# Side-chain changes in a minibinder against A8XHQ1

The target was the protein with UniProt accession A8XHQ1, or possibly one domain of it.

Target sequence: MVQIWQMEPYPCGDPRLPHHLFPPKKITPDELSKRTGTLYWKLDTLDQVALAKRLTTLKLEHNFKKEDIFTLDAETTANFDDKIEELFEESSVPFEQARMIIEGSAYYDVEDKNGQWVRIFCEYGDLILIPSNTCFRFTTTPKNFVKMRRFYKEEEGN

Starting sequence of the 87-residue minibinder: SKTWRIEIVIEFDSPLEALEKAELFMSKLLELVHKHGITERVEAETTENGKVRYTWEIEGVSEEVAREIAELLREFFPDAKVTIRKE

A model of the two together, with the target as the first chain:
């Protein structure tokens, strides 16, 4: 089951720590969607044909025409600490994006309409879709390793 | 460095089956090139003729992996345009 939790309001220290409330407040994918518009799927990576059909449908429905493979690894990424710090800066873009974790793990934080942050613990086979104009930030877990497929729209103007 | 950069380009008339085949190819490609340091970029665009053009860019590929990619391409996309450069 995907783990999603309410973040503490003023997370101090290493962003790669859980930063949940005390006691933790777990959030369902439905609540995540209602609060932030962020969608979640658990993909069945054991069936590559079914996975291919599902991802193709997703890309057509959302008009995702670009993607890359993003890898962040403390053992191989040059200037890893600087990159982690940069990636955790709050960001917002005027288009929706999707992320599929294919190795390792990461945290995606999304801000809801009340300015509260929700943390998504993303692992192998997890796919999230972050809506346009949603504030988000990214970090790894303490394992310092993630590989993911990132999906993007082309801009308007056919 | 003993690594290669590979560009793969295909075009098709946007039938759902061809797009699903491209995604299956992507899954098998990732299994083949799962080692660290390989960065992959995929773009799809509509050409002037209304076809869909898929482009894969793969870097950090060893010679052995490059040969295996060529075999996979012969299975999936024998007419693909392939450009190989030493990094």
């Amino acid at each position: 089951m995907v783990q999603i939790w309410q973040m503490e309001p003023y997370p101090c220290g290493d962003p790669r720590l859980p930063h949940h409330l005390f006691p933790p407040k777990k959030i369902t994918p439905d609540e995540l969607s209602k609060r932030t518009g962020t969608l979640y799927w658990k993909l069945d990576t054991l069936d590559q044909v079914a996975l291919a059909k599902r991802l193709t449908t997703l890309k057509l429905e959302h008009n995702f025409k670009k993607e890359d493979i993003f890898t962040l690894d403390a053992e191989t990424t040059a200037n890893f600490d600087d990159k982690i710090e940069e990636l955790f800066e709050e960001s917002s873009v005027p288009f929706e994006q999707a992320r599929m974790i294919i190795e390792g793990s990461a945290y995606y934080d999304v801000e809801d309409k009340n300015g509260q942050w929700v943390r998504i613990f993303c692992e192998y086979g997890d796919l999230i879709l972050i809506p346009s104009n949603t504030c988000f930030r990214f970090t790894t877990t303490p394992k310092n390793f993630v590989k993911m497929r990132r999906f993007y729209k082309e801009e308007e103007g056919n | 460095s003993k690594t290669w950069r590979i560009e793969i380009v295909i075009e098709f008339d946007s039938p759902l089956e061809a797009l699903e085949k491209a995604e299956l190819f992507m899954s098998k490609l990732l299994e083949l090139v799962h080692k660290h340091g390989i960065t992959e970029r995929v773009e799809a665009e509509t050409t002037e003729n209304g076809k869909v053009r898929y482009t894969w860019e793969i870097e950090g590929v060893s010679e052995e992996v490059a040969r295996e990619i060529a075999e996979l391409l012969r299975e999936f996309f024998p007419d693909a345009k392939v450009t190989i450069r030493k990094e």

The target's site combined a helical stretch from Gln48 to Leu60, a strand from Lys65 to Ile69, and a neighbouring patch that included Ile102, Tyr124, Lys147 and Arg149. The binder laid its first helix across this surface and paired its second strand with the target's strand. All structures and binding effects described here came from computation, not measurement. Each variant was made from, and compared with, the best design up to that point, called the working design.

1. The predicted outcome of Met26Ile was a large loss of binding. Met26, in the binder's first helix, had rested against target Arg149, and with isoleucine there the complex could not be modelled reliably. Methionine is slender and flexible, whereas isoleucine branches next to the backbone, so shape may have mattered more than hydrophobicity alone. The change was dropped.

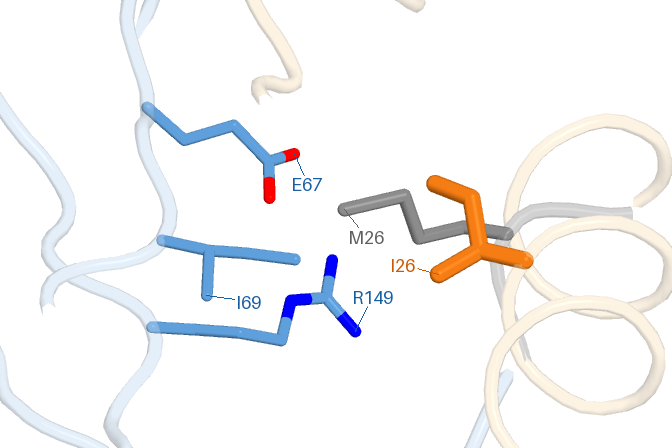
Met26Ile, with the old side chain in gray, the new one in orange, and target Glu67, Ile69 and Arg149 in blue. Throughout, dashed lines are the polar contacts of just the one model drawn; the text counts only contacts that most of the models share.

2. For Glu31Asn, the computed verdict was an equivalent binder. Glu31, further along the helix, had formed a hydrogen bond with target Gln48, which the shorter asparagine only grazed. Binder Ser27 picked up a hydrogen bond to the same glutamine, possibly compensating. The working design kept Glu31.

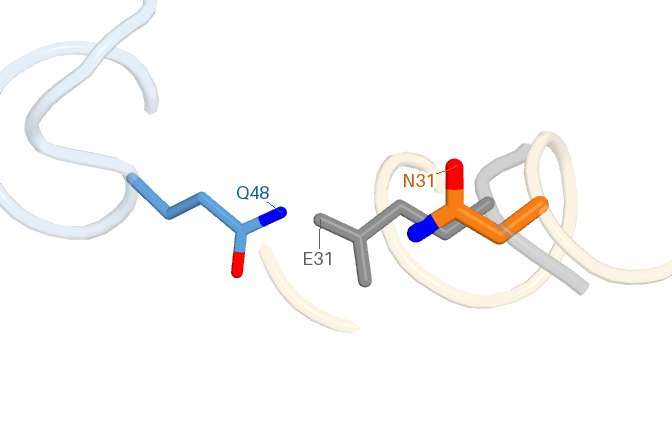
Glu31Asn beside target Gln48.

3. Variant Ser27Leu had a predicted affinity similar to that of the working design. Serine at this helix position had touched only target Gln48, while leucine also reached Leu51 and Ala52. Elsewhere, binder Glu43 gained a salt bridge with target Lys66 but approached the like charge of target Glu155, and binder Tyr54 lost its hydrogen bond to target Lys59. These gains and losses may have cancelled, and leucine was not adopted.

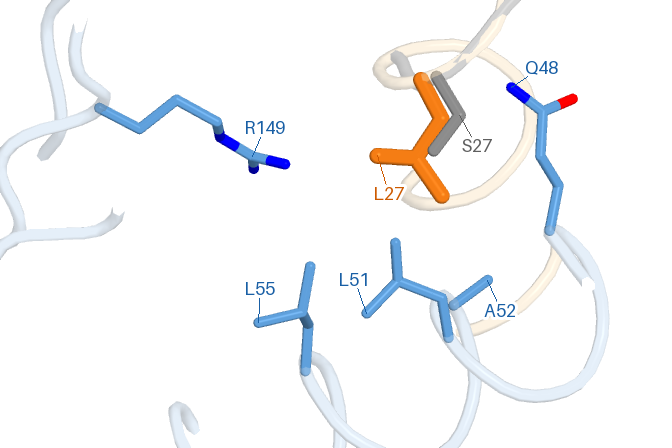
Ser27Leu with target Gln48, Leu51, Ala52, Leu55 and Arg149.

4. The modelled outcome of Glu31Ser was probably a loss. Like asparagine, serine gave up the hydrogen bond to target Gln48, but this time no other binder residue formed a new one to it, and binder Leu24 also lost contact with it. A looser hold on that glutamine could account for the difference. Glu31 stayed.

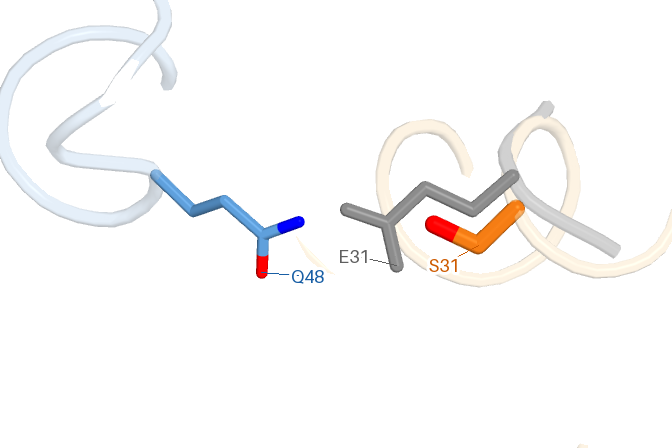
Glu31Ser beside target Gln48.

5. For Ser27Ile, the computed verdict was an improved binder. Isoleucine kept the contact with target Gln48 and added Leu51 and Ala52, placing a hydrophobic side chain against a nonpolar part of the target's helix. Binder Leu24 also reached target Ala52. Leucine had touched the same residues without benefit, so those contacts alone did not explain the gain. Isoleucine's shape may have fitted with less disturbance, since binder Tyr54 kept its hydrogen bond. Ser27Ile entered the working design.

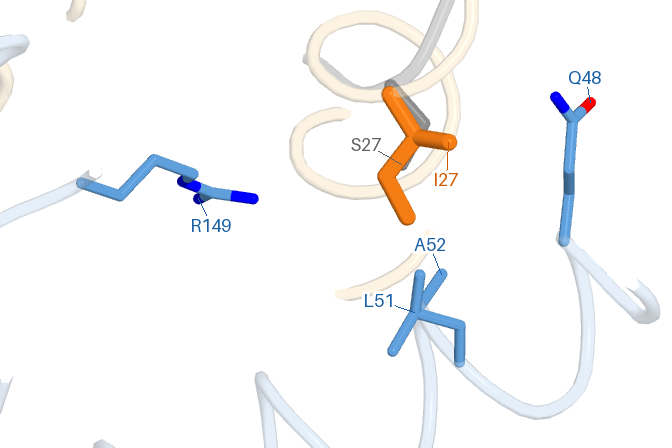
Ser27Ile with target Gln48, Leu51, Ala52 and Arg149.

6. Variant Glu40Ile/Ala44Ile had a higher predicted affinity. Both positions lay in the binder's second strand. In the working design, Glu40 had formed a salt bridge with target Lys147, and Ala44 had only brushed the target's strand. Ile40 now lay against target Ile69 and Ile44 against target Lys65, each making a backbone hydrogen bond with its partner. Isoleucine favors strand conformations and may have steadied the pairing, although neither change was tested alone. Both were carried forward.

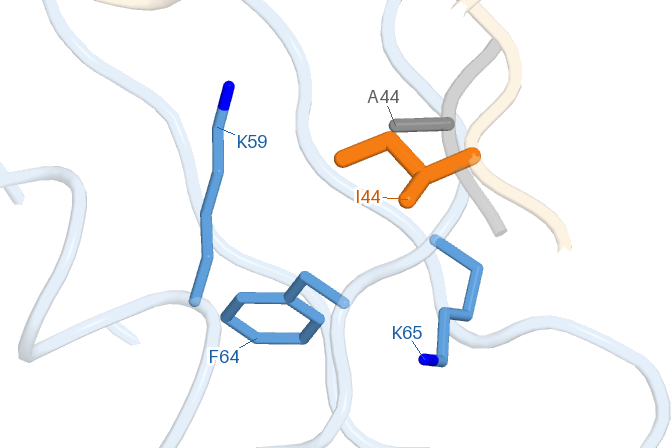
Ala44Ile with target Lys59, Phe64 and Lys65, the old binder overlaid on the new pose.

7. The predicted outcome of Met26Trp/Lys28Gln/Leu30Ala, all in the first helix, was a large loss. Met26 had touched target Ile69, while the bulky tryptophan spread over Glu67, Asp68, Ile69 and Arg149. Gln28 retained a hydrogen bond to target Gln48 but lost the lysine's packing. Ala30 kept contact with target Ile69 and gained a backbone hydrogen bond to Lys147, but no longer reached Ile102 or Arg149. Crowding at position 26 and thinner packing nearby were plausible causes that could not be separated. All three changes were discarded.

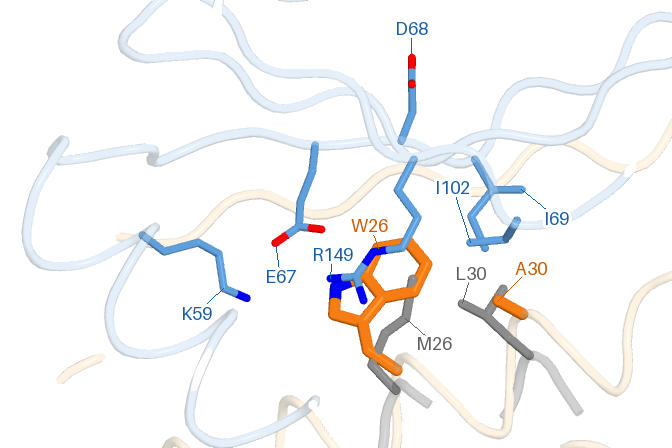
Met26Trp and Leu30Ala with target Lys59, Glu67, Asp68, Ile69, Ile102 and Arg149.

8. For Glu23Met/Ile44Ala, the computed verdict was a severely impaired binder. In the helix, Glu23 had formed salt bridges with target Lys59 and Arg149 while lying against Ala52 and Leu55. In the strand, Ile44 had paired with target Lys65. No dependable bound arrangement emerged for the variant. Removal of the negative charge was the likelier cause, since earlier designs had docked with Ala44, but this pair alone could not settle it. Neither change was kept.

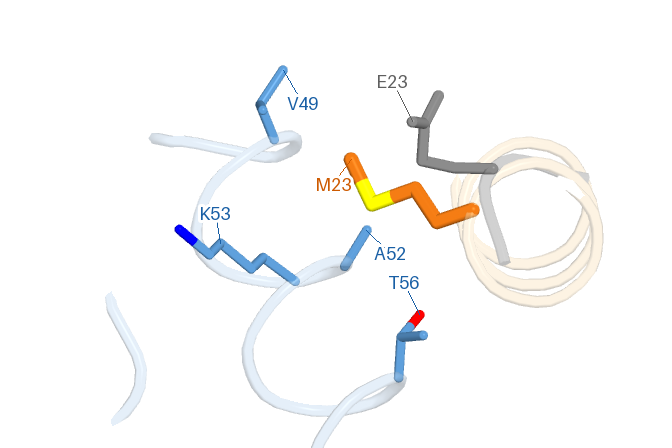
Glu23Met with target Val49, Ala52, Lys53 and Thr56, the old binder overlaid on the new pose.

9. Variant Leu30Asp/Ile40Tyr was predicted to bind about as well as the working design. In the helix, Asp30 traded leucine's packing against target Ile69, Ile102 and Arg149 for a salt bridge with that arginine. Binder Val33 took up contact with both isoleucines, perhaps making up the difference. In the strand, Tyr40 preserved the backbone hydrogen bond and packing with target Ile69. The working design stayed as it was.

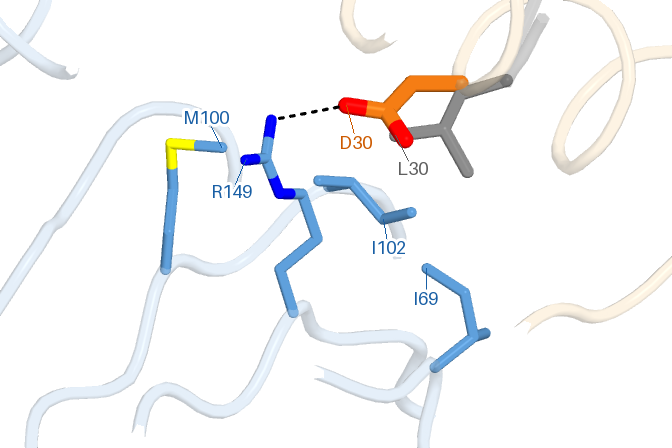
Leu30Asp with target Ile69, Met100, Ile102 and Arg149.

10. The modelled outcome of Leu30Val/Val33Ala/His34Arg was an improvement. In this part of the binder's helix, Val30 still touched target Ile102 and Arg149, though no longer Ile69, and position 33 remained at the fringe of target Lys147. His34 had made a backbone hydrogen bond with that lysine, whereas the longer Arg34 bonded to the backbone of target Ile102 and lay against Ile102 and Tyr124. Arginine's reach may have helped, with smaller neighbours making room, but no variant isolated its effect. All three changes were carried forward.

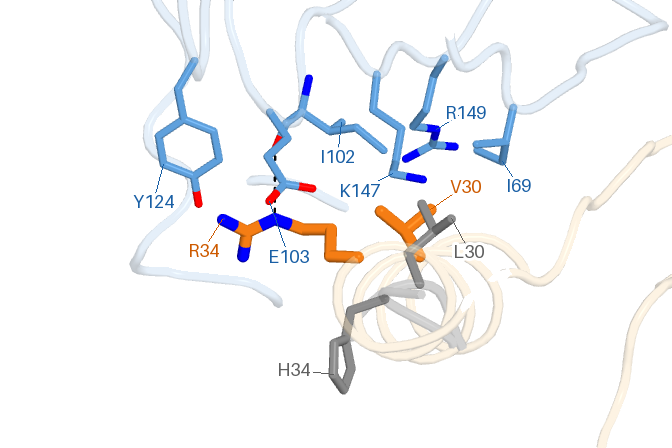
Leu30Val and His34Arg with target Ile69, Ile102, Glu103, Tyr124, Lys147 and Arg149.

11. For Met26Arg, the computed verdict was a much weaker binder. Methionine had nestled against target Ile69 and Arg149. Arginine gained a salt bridge with target Glu67, but lost the Ile69 contact and brought its positive charge close to target Arg149. Repulsion and poorer nonpolar packing probably outweighed the new ion pair. Met26 was retained.

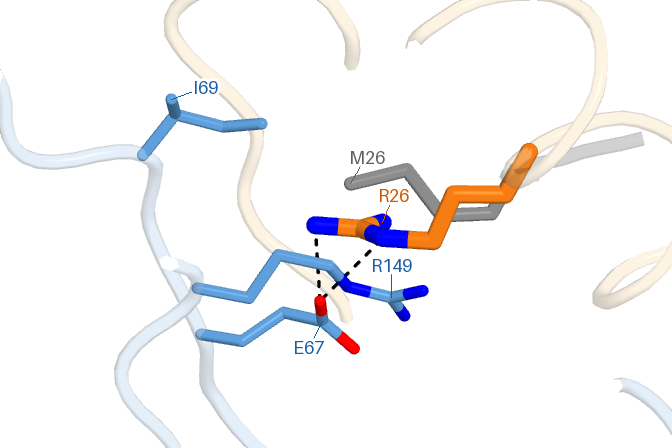
Met26Arg with target Glu67, Ile69 and Arg149.

12. Variant Leu19Thr left predicted affinity about the same. Leu19, early in the binder's helix, had touched target Leu60, and threonine touched target Thr56 instead. Binder Glu31 regained a hydrogen bond to target Gln48, and binder Glu43 formed a salt bridge with target Lys66. The leucine contact seemed replaceable, but the change was not adopted.

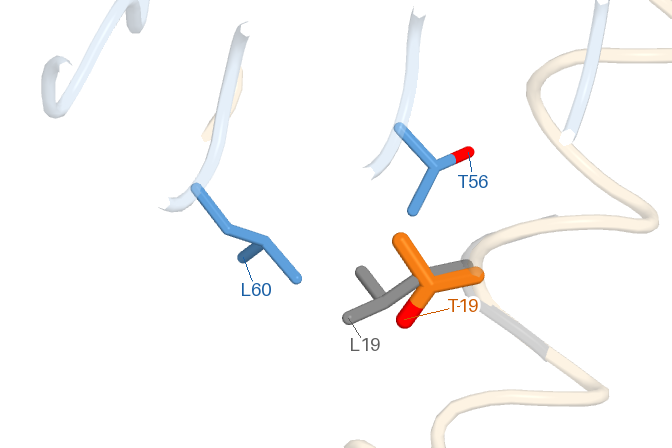
Leu19Thr with target Thr56 and Leu60.

13. The predicted outcome of Glu23Leu was a large loss. Leucine could not reproduce the glutamate's salt bridges with target Lys59 and Arg149, and the binder could no longer be placed with confidence. As a lone change, it supported the inference from Glu23Met/Ile44Ala that this helix position needed a negative charge to meet the two positive ones. Glu23 stayed.

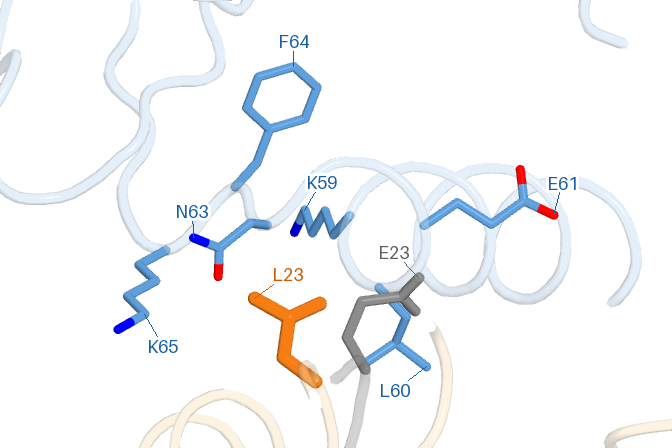
Glu23Leu with target Lys59, Leu60, Glu61, Asn63, Phe64 and Lys65, the old binder overlaid on the new pose.

14. For Glu20Trp/Leu24Tyr, the computed verdict was a comparable binder. Trp20 lay against target Lys53 and Thr56, just as glutamate had. Tyr24 kept leucine's contacts with target Gln48 and Val49 but lost Ala52. The larger rings at these helix positions found no new partners, which may be why they added nothing. Neither was kept.

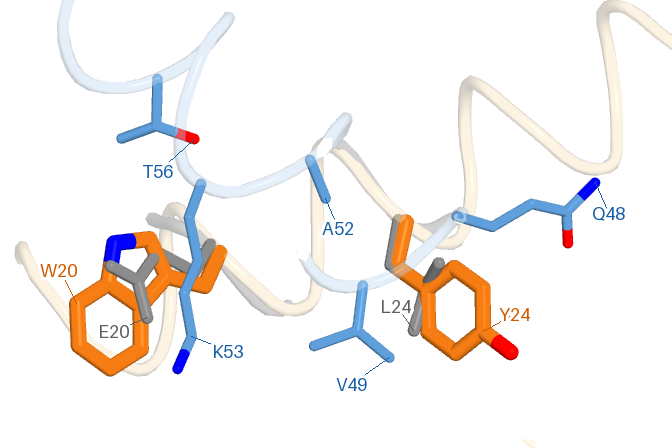
Glu20Trp/Leu24Tyr with target Gln48, Val49, Ala52, Lys53 and Thr56.

The best design overall was variant 10, which carried Ser27Ile/Leu30Val/Val33Ala/His34Arg/Glu40Ile/Ala44Ile. It was predicted to bind far better than the start, and its interface was modelled with confidence.

Final sequence: SKTWRIEIVIEFDSPLEALEKAELFMIKLVELARKHGITIRVEIETTENGKVRYTWEIEGVSEEVAREIAELLREFFPDAKVTIRKE

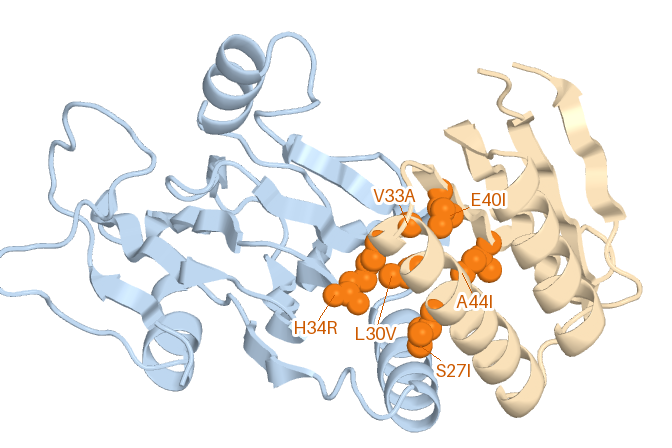
The final complex, with the target in pale blue, the binder in pale orange, and side chains that differ from the start as orange spheres.

The predictions favored a binder helix anchored by Glu23, whose charge met target Lys59 and Arg149, and by the flexible, uncharged Met26 against target Ile69 and Arg149. They preferred isoleucine at binder position 27, facing target Leu51 and Ala52, and Arg34 together with Val30 and Ala33, the arginine reaching target Ile102 and Tyr124. Along the binder's strand, they favored backbone pairing with target Ile69, Glu67 and Lys65 through the branched, strand-forming residues Ile40, Val42 and Ile44. Binder positions 19, 20 and 24 tolerated the changes tried. The predictions argued against a hydrophobic replacement for Glu23, against a branched or positive side chain at position 26 (and possibly a bulky one), and probably against shortening Glu31 to serine.